The target was a bacterial HTH hxlR-type domain-containing protein.

Target sequence: MLNSDYSGENCSVARALEVVGERWTLLIIRDLLSGPHRFAELQRKLGIAKNVLTVRLQKLVDEGIVEKIPYTGARDWNDYRLTRKGKDLFPVLNALMAWGDRYAAPPGGPPLIFEHECGHAAGQRVVCAYCGDDIVPRTIRFVPGPGATASRAPN

Starting minibinder sequence: SEEELLEIARDFRDNPEDYEEENINSKEFDEADEAFDKLFKKAAKGLGYSVEDVEAADKAFEENPDDEEAIDLFDEKDDPIYDALFDMLKQ

Computed backbone of the complex, before any changes:
Amino acid sequence: MLNSDYSGENCSVARALEVVGERWTLLIIRDLLSGPHRFAELQRKLGIAKNVLTVRLQKLVDEGIVEKIPYTGARDWNDYRLTRKGKDLFPVLNALMAWGDRYAAPPGGPPLIFEHECGHAAGQRVVCAYCGDDIVPRTIRFVPGPGATASRAPN
Amino acid sequence: SEEELLEIARDFRDNPEDYEEENINSKEFDEADEAFDKLFKKAAKGLGYSVEDVEAADKAFEENPDDEEAIDLFDEKDDPIYDALFDMLKQ
């Protein structure tokens, strides 16, 4: 690898974690996968302090992961729902849940199942889009991408 | 002071991971949460809400989170107040 120092804070995983790497953020997204929610519904489901929830939701709105949908009726409120950008995180959440079910499950087993329409738990396999082979750590190598630089900028 | 509260609240907004680790009951988290509560009340007054009414709606929801009237009142008041609070932080 000619330009091997590309793994630092500038990698796409690190940048994704700046957006979704907070404890509550992925749990909010998980709950929104089932459809729009009101603020009170999210707070009730998560048991999160309201000031923490509002900060997390505002960040997700600012990042274009969640959108506010105003409802006007006898009383007014907002529904929060995932954008397409937000829904694209489902494979990440499904993989995290599978990891958690395997290595961190409570004594009674997995408390939540994502059931696929085929009737089974939604297992997933990670395969190469070009050859169809499984992607596992020993089958990949790290190479510089088009965003790689010769220097490390401070951040 | 108000400027001190705004600085604490902005740090909480921008660096939430610094406030949620194993120290969720830490002094730093409690200060940030209290700063947000004070700014929330200020934003509520600026919008013409009675702080007592907002606190009563919050308490009613906390005590009975499945009650639809409590949910409706909580969301109706808190949504616009938080919007105003975030506008204060954007200066």

All structures and binding effects described here were computed, and none was measured.

With p.Asp78Asn, in the binder's fourth helix, predicted binding was stronger. The aspartate's salt bridge to target Lys50 became a hydrogen bond from the neutral amide. Binder Asp58 had also paired with that lysine at the start, so a second negative charge may have been unnecessary. This variant became the working design.

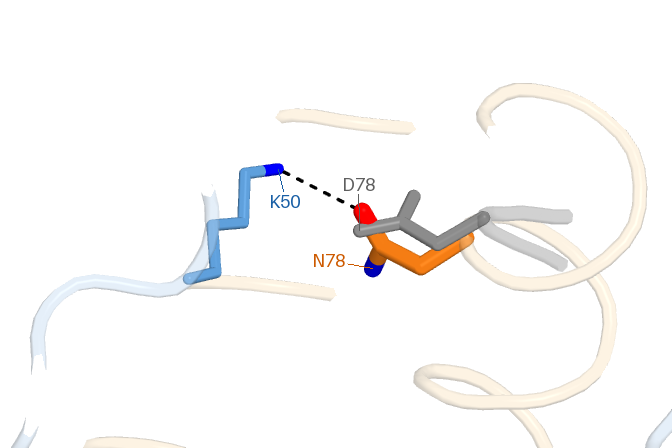
The p.Asp78Asn site beside target Lys50, with the old side chain gray, the new one orange and target residues blue. The close-ups each come from a single predicted structure, whose polar contacts are dashed; only those that persist from model to model count as bonds in the text.

The change p.Asp72Glu, in the same helix, was predicted to be neutral. The longer acid kept contact with target Arg75 and Trp77 but gave up the salt bridge to target Arg38, which binder Glu68 picked up, perhaps compensating. Asp72 stayed.

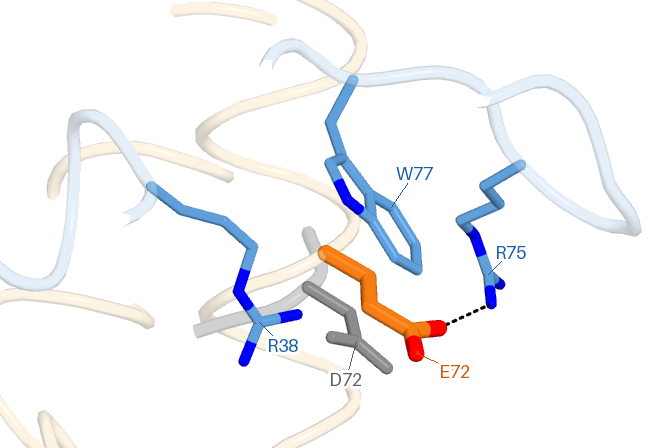
The p.Asp72Glu site with target Arg38, Arg75 and Trp77.

Combining p.Asp75Val and p.Pro80Lys, both in helix 4, sharply decreased predicted affinity. Binder Asp75 had formed a salt bridge with target Arg38 and a hydrogen bond to the backbone of target Ala40, and valine can make neither. Binder Pro80 had only grazed the target. The new complex could not be modelled reliably, leaving each change's share unclear, and both were dropped.

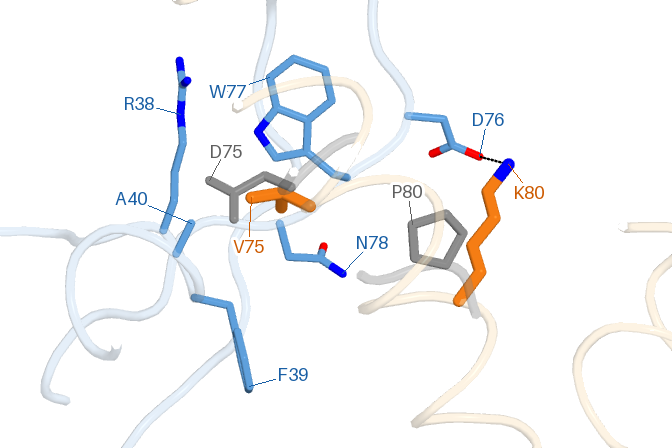
The p.Asp75Val and p.Pro80Lys sites with target Arg38, Ala40, Asp76 and Trp77.

Predicted binding was essentially unchanged when p.Asp72Glu was paired with p.Asp79Glu. In helix 4, Glu79 kept the hydrogen bond to the backbone of target Asn78 and reached target Phe39 and Tyr80, while binder Glu72 lost its salt bridges. The extra reach brought no net gain, and neither change was kept.

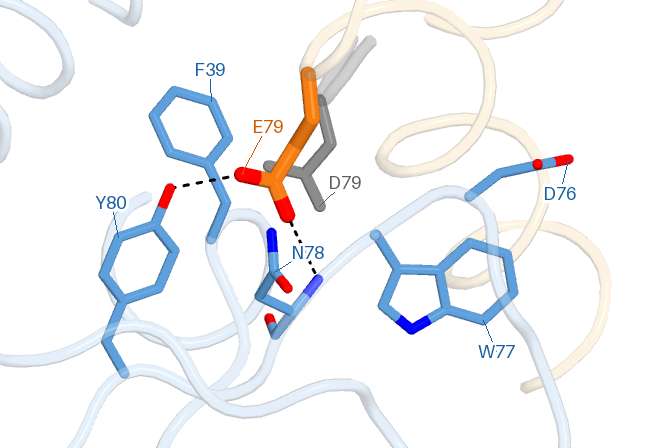
The p.Asp79Glu site with target Phe39, Trp77, Asn78 and Tyr80.

In the loop before helix 4, p.Pro65Met was predicted to be neutral. Methionine lay against target Arg44, as proline had, and added a backbone hydrogen bond, which does not require a methionine side chain. Proline was retained.

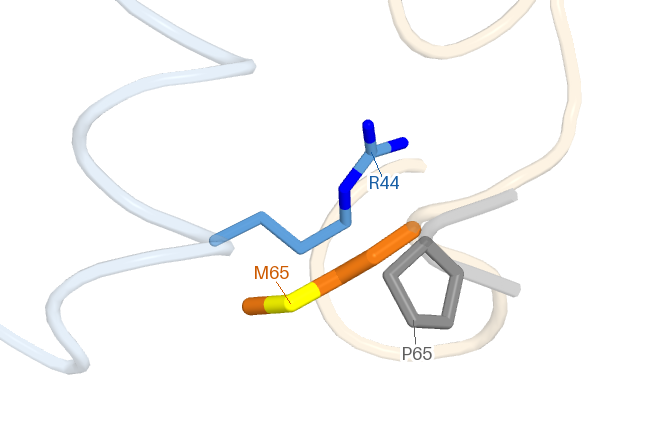
The p.Pro65Met site beside target Arg44.

Predicted affinity increased with p.Arg13Tyr in helix 1 and p.Phe36Met in helix 2. Arg13 had only brushed target Val55, whereas tyrosine rested against target Val55, Gln58 and Lys59 and hydrogen-bonded to Asp62. A ring with a polar tip plausibly suits this mixed surface. Binder Met36 still touched target Asn51 but not Val55. Their separate effects were unknown, and both entered the working design.

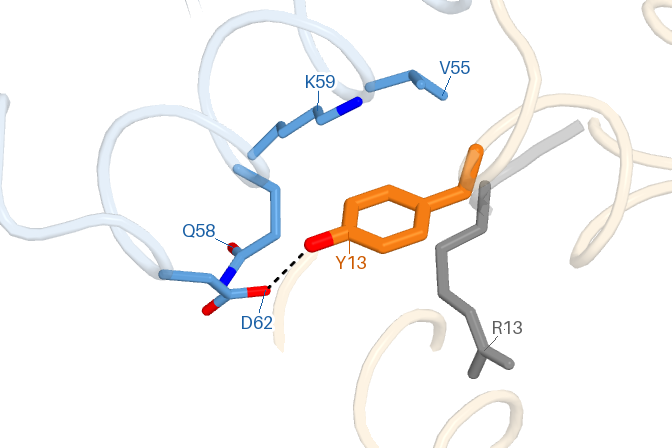
The p.Arg13Tyr site with target Val55, Gln58, Lys59 and Asp62.

The variant carrying p.Glu22Phe and p.Phe61Leu had much weaker predicted binding. Binder position 22, in a loop, went from slight contact with target Arg23 to no stable contact. In helix 3, leucine scarcely reached target Ala40, which the phenylalanine had covered. Lost packing there may explain the decline, though the changes were not separated. Both were discarded.

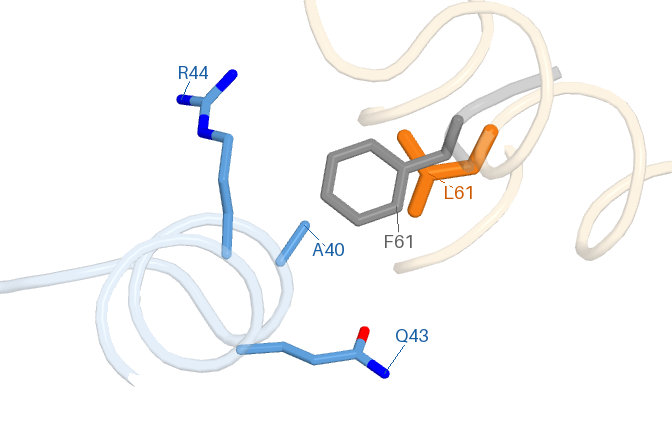
The p.Phe61Leu site with target Ala40, Gln43 and Arg44.

On its own, p.Asp75Tyr was predicted to be strongly deleterious. Tyrosine still lay against target Arg38 and Trp77 and found a hydrogen bond to the backbone of Phe39, but the Arg38 salt bridge and Ala40 backbone bond disappeared. These new contacts apparently could not replace a small, charged anchor, so Asp75 remained.

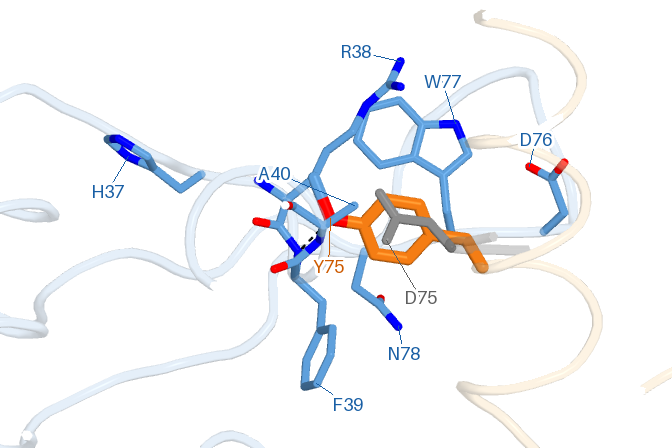
The p.Asp75Tyr site with target Arg38, Phe39, Ala40 and Trp77.

With p.Asp75Trp, predicted affinity fell steeply. The bulky ring sat against target Phe39 and Tyr80, with none of the aspartate's interactions, and binder Asp79 lost its bond to the backbone of target Asn78. This too suggested a need for a compact acid, and the change was set aside.

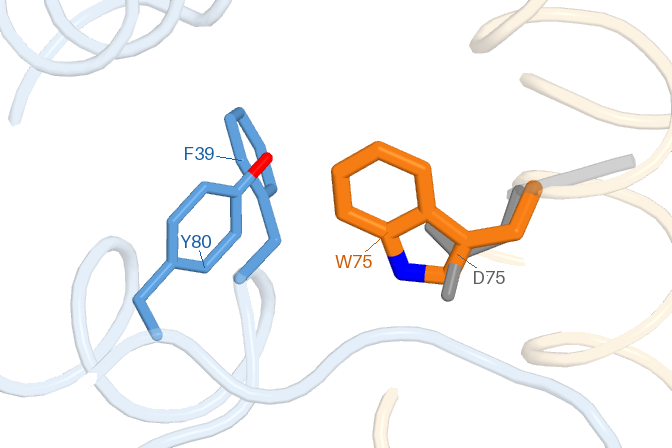
The p.Asp75Trp site with target Phe39 and Tyr80, with the old binder superimposed on the new pose.

Together, p.Phe40Gln in helix 2 and p.Phe86Ser in helix 4 made predicted binding weaker. Gln40 gained a hydrogen bond to target Asn51, while binder Tyr82 lost its own. Ser86 hydrogen-bonded to target Gln58 but gave up the ring's contacts with Thr54 and Val55. Either change could have been responsible, and neither was adopted.

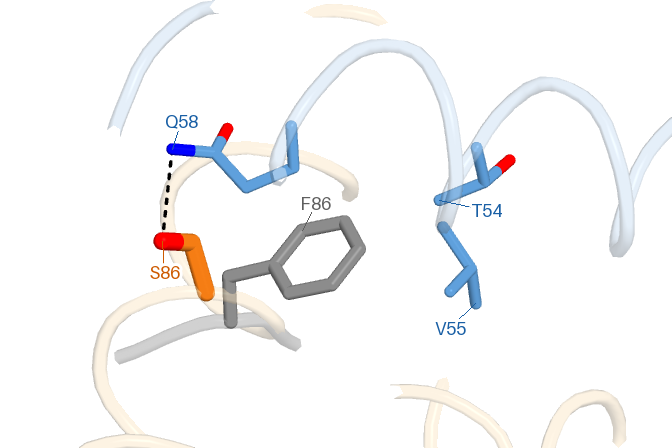
The p.Phe86Ser site with target Thr54, Val55 and Gln58.

The pair p.Tyr13Asp and p.Phe74Ser was predicted to be highly deleterious. Asp13 retained only a faint contact with target Val55, and Ser74, in helix 4, no longer reached target Phe39 or Ala40. Stripping aromatic packing from two separate patches probably explained the loss, in unknown proportions. Both rings stayed in the working design.

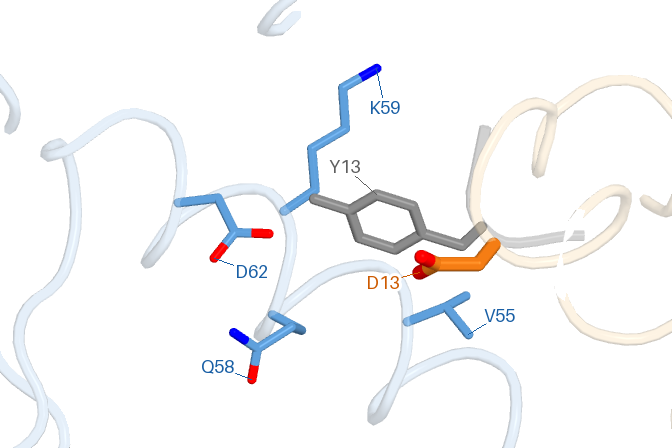
The p.Tyr13Asp site with target Val55, Gln58, Lys59 and Asp62.

Predicted affinity held level with p.Asn25Ser and p.Phe86Asn. Binder position 25, in a loop, made no lasting target contact in either form. Asn86 hydrogen-bonded to target Thr54 and lay against Gln58, which binder Lys90 now also touched. A ring at 86 therefore seemed dispensable, but the pair was not carried forward.

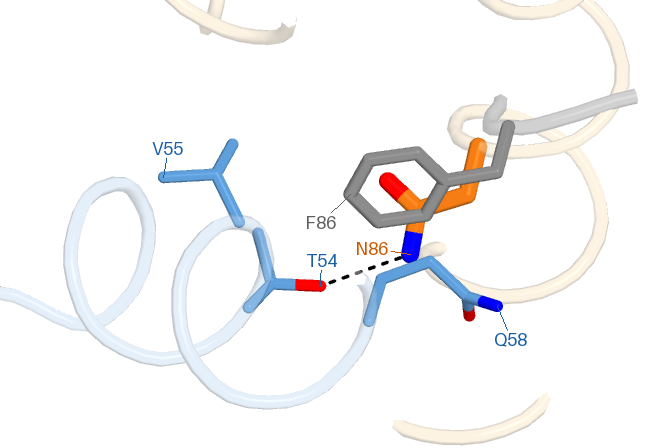
The p.Phe86Asn site with target Thr54, Val55 and Gln58.

For p.Phe40Leu with p.Phe86Arg, predicted binding was far weaker. Leu40, like the phenylalanine, hardly met the target. Arg86 hydrogen-bonded to target Gln58 but placed a positive charge near target Lys68, and binder Tyr13 lost its bond to target Asp62. Repulsion was one plausible cause; another was that Phe40 supported the binder's fold, since both variants replacing it declined. Neither change was kept.

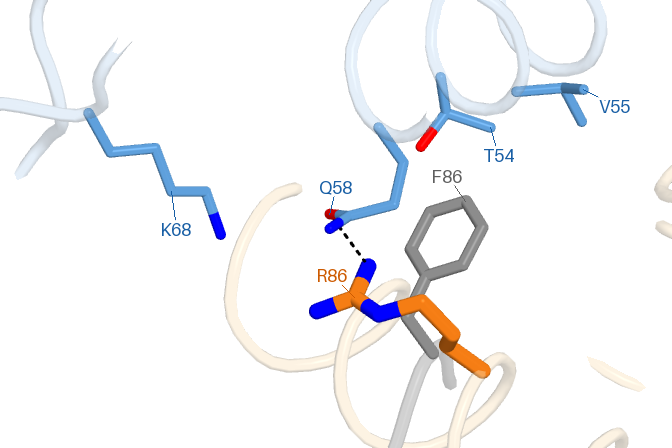
The p.Phe86Arg site with target Thr54, Val55, Gln58 and Lys68.

The loop change p.Glu22Tyr was predicted to be neutral and was not adopted. Tyrosine, like glutamate, only skimmed target Arg23. Tolerance of a ring here suggested, without proving, that p.Phe61Leu had been the costly partner of p.Glu22Phe.

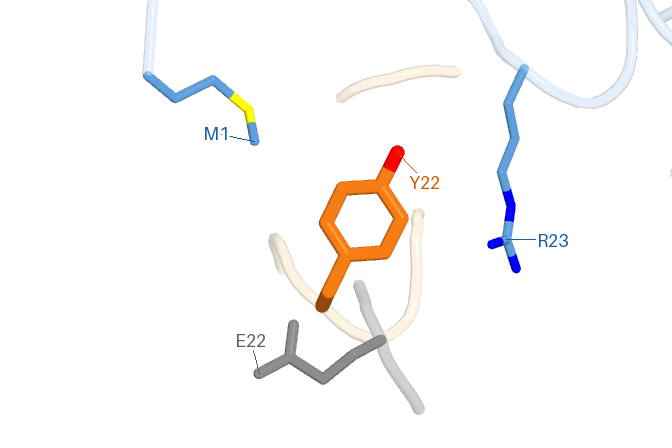
The p.Glu22Tyr site with target Met1 and Arg23.

Predicted affinity decreased with p.Phe74Leu. The phenylalanine had nestled against target Phe39 and Ala40, while leucine only grazed Ala40 and Gln43. Binder Asn78 also lost its hydrogen bond to target Lys50. Hydrophobicity alone seemed insufficient without the ring's size and shape, so Phe74 was retained.

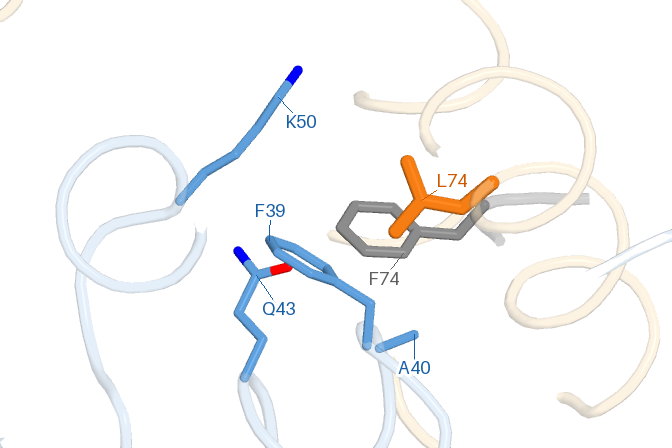
The p.Phe74Leu site with target Phe39, Ala40, Gln43 and Lys50.

In helix 4, p.Asp83Glu left predicted binding about the same. The salt bridge to target Lys68 faded to a marginal contact, while binder Glu21 gained one with target Arg23. The original bridge may have contributed little or been offset. Asp83 stayed.

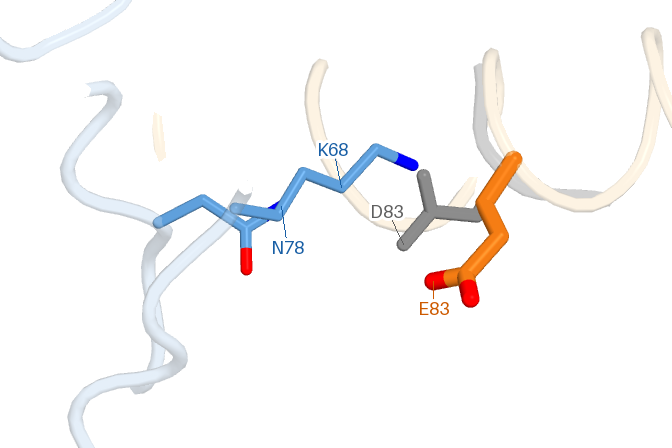
The p.Asp83Glu site with target Lys68 and Asn78.

The helix 1 change p.Asp14Ile was predicted to be neutral. Both side chains lay at the fringe of target Lys59's reach, probably too distant for charge or hydrophobicity to matter. The working design was unaltered.

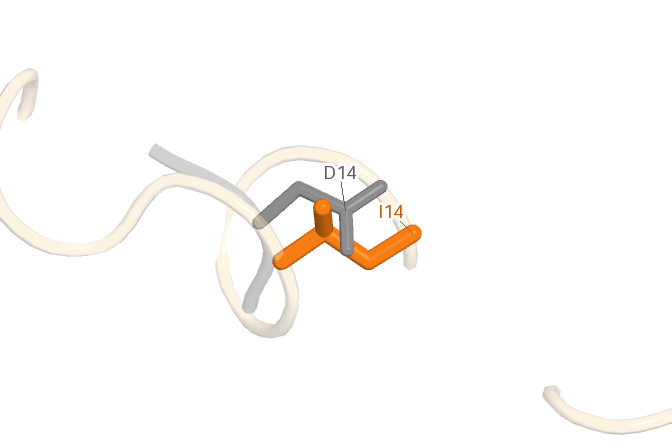
The p.Asp14Ile site, with no target residue near enough to be drawn.

With p.Glu20Arg in a loop and p.Ile71Thr in helix 4, predicted affinity showed no clear change. Arg20 made no persistent contact, removing both a salt bridge to target Arg56 and a like-charge encounter with target Glu22, effects that may have cancelled. Binder position 71 remained peripheral to target Arg38 and Ala40. Neither change was retained.

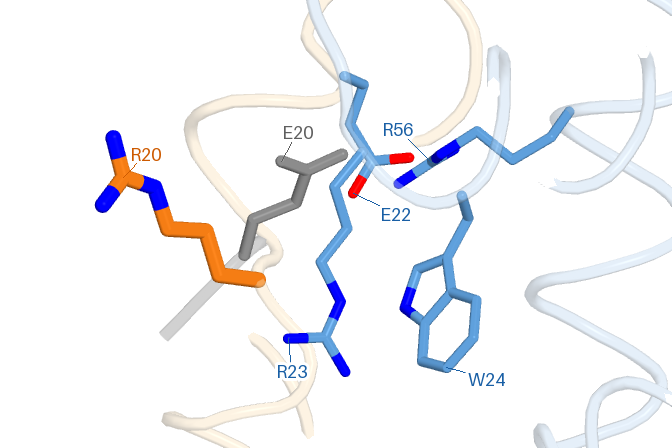
The p.Glu20Arg site with target Glu22, Arg23, Trp24 and Arg56.

The best design overall carried p.Arg13Tyr, p.Phe36Met and p.Asp78Asn. Its predicted binding was much stronger than that of the starting design, and its interface was modelled with confidence.

Final sequence: SEEELLEIARDFYDNPEDYEEENINSKEFDEADEAMDKLFKKAAKGLGYSVEDVEAADKAFEENPDDEEAIDLFDEKNDPIYDALFDMLKQ

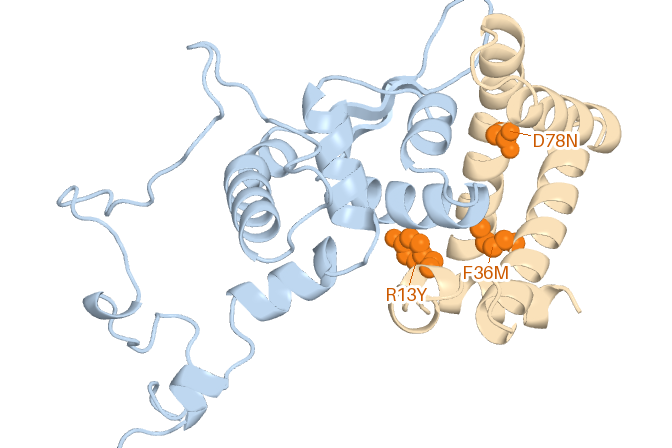
The whole final complex, with the target pale blue, the binder pale orange and side chains that differ from the start as orange spheres.

Against this target, the predictions favored a small acid at binder position 75, pairing with target Arg38 and the Ala40 backbone, beside a phenylalanine at 74 covering target Phe39 and Ala40. They preferred a neutral amide at binder position 78, facing target Lys50. Tyrosine at 13, spanning target Val55 to Asp62, was favored together with Met36, and Phe61 and Phe40 appeared worth keeping, although these positions were only changed in pairs.

Binder Asp33, Asp37 and Tyr82 hydrogen-bonded to target Asn51, and Phe12 and Phe29 covered target Val52, but none was varied. Binder positions 14, 20, 22, 25, 65, 71, 72, 79 and 83 tolerated changes without predicted gain, as did 86 with asparagine. The predictions argued against bulky aromatics at 75, smaller side chains at 74 and, less certainly, a positive charge at 86 near target Lys68.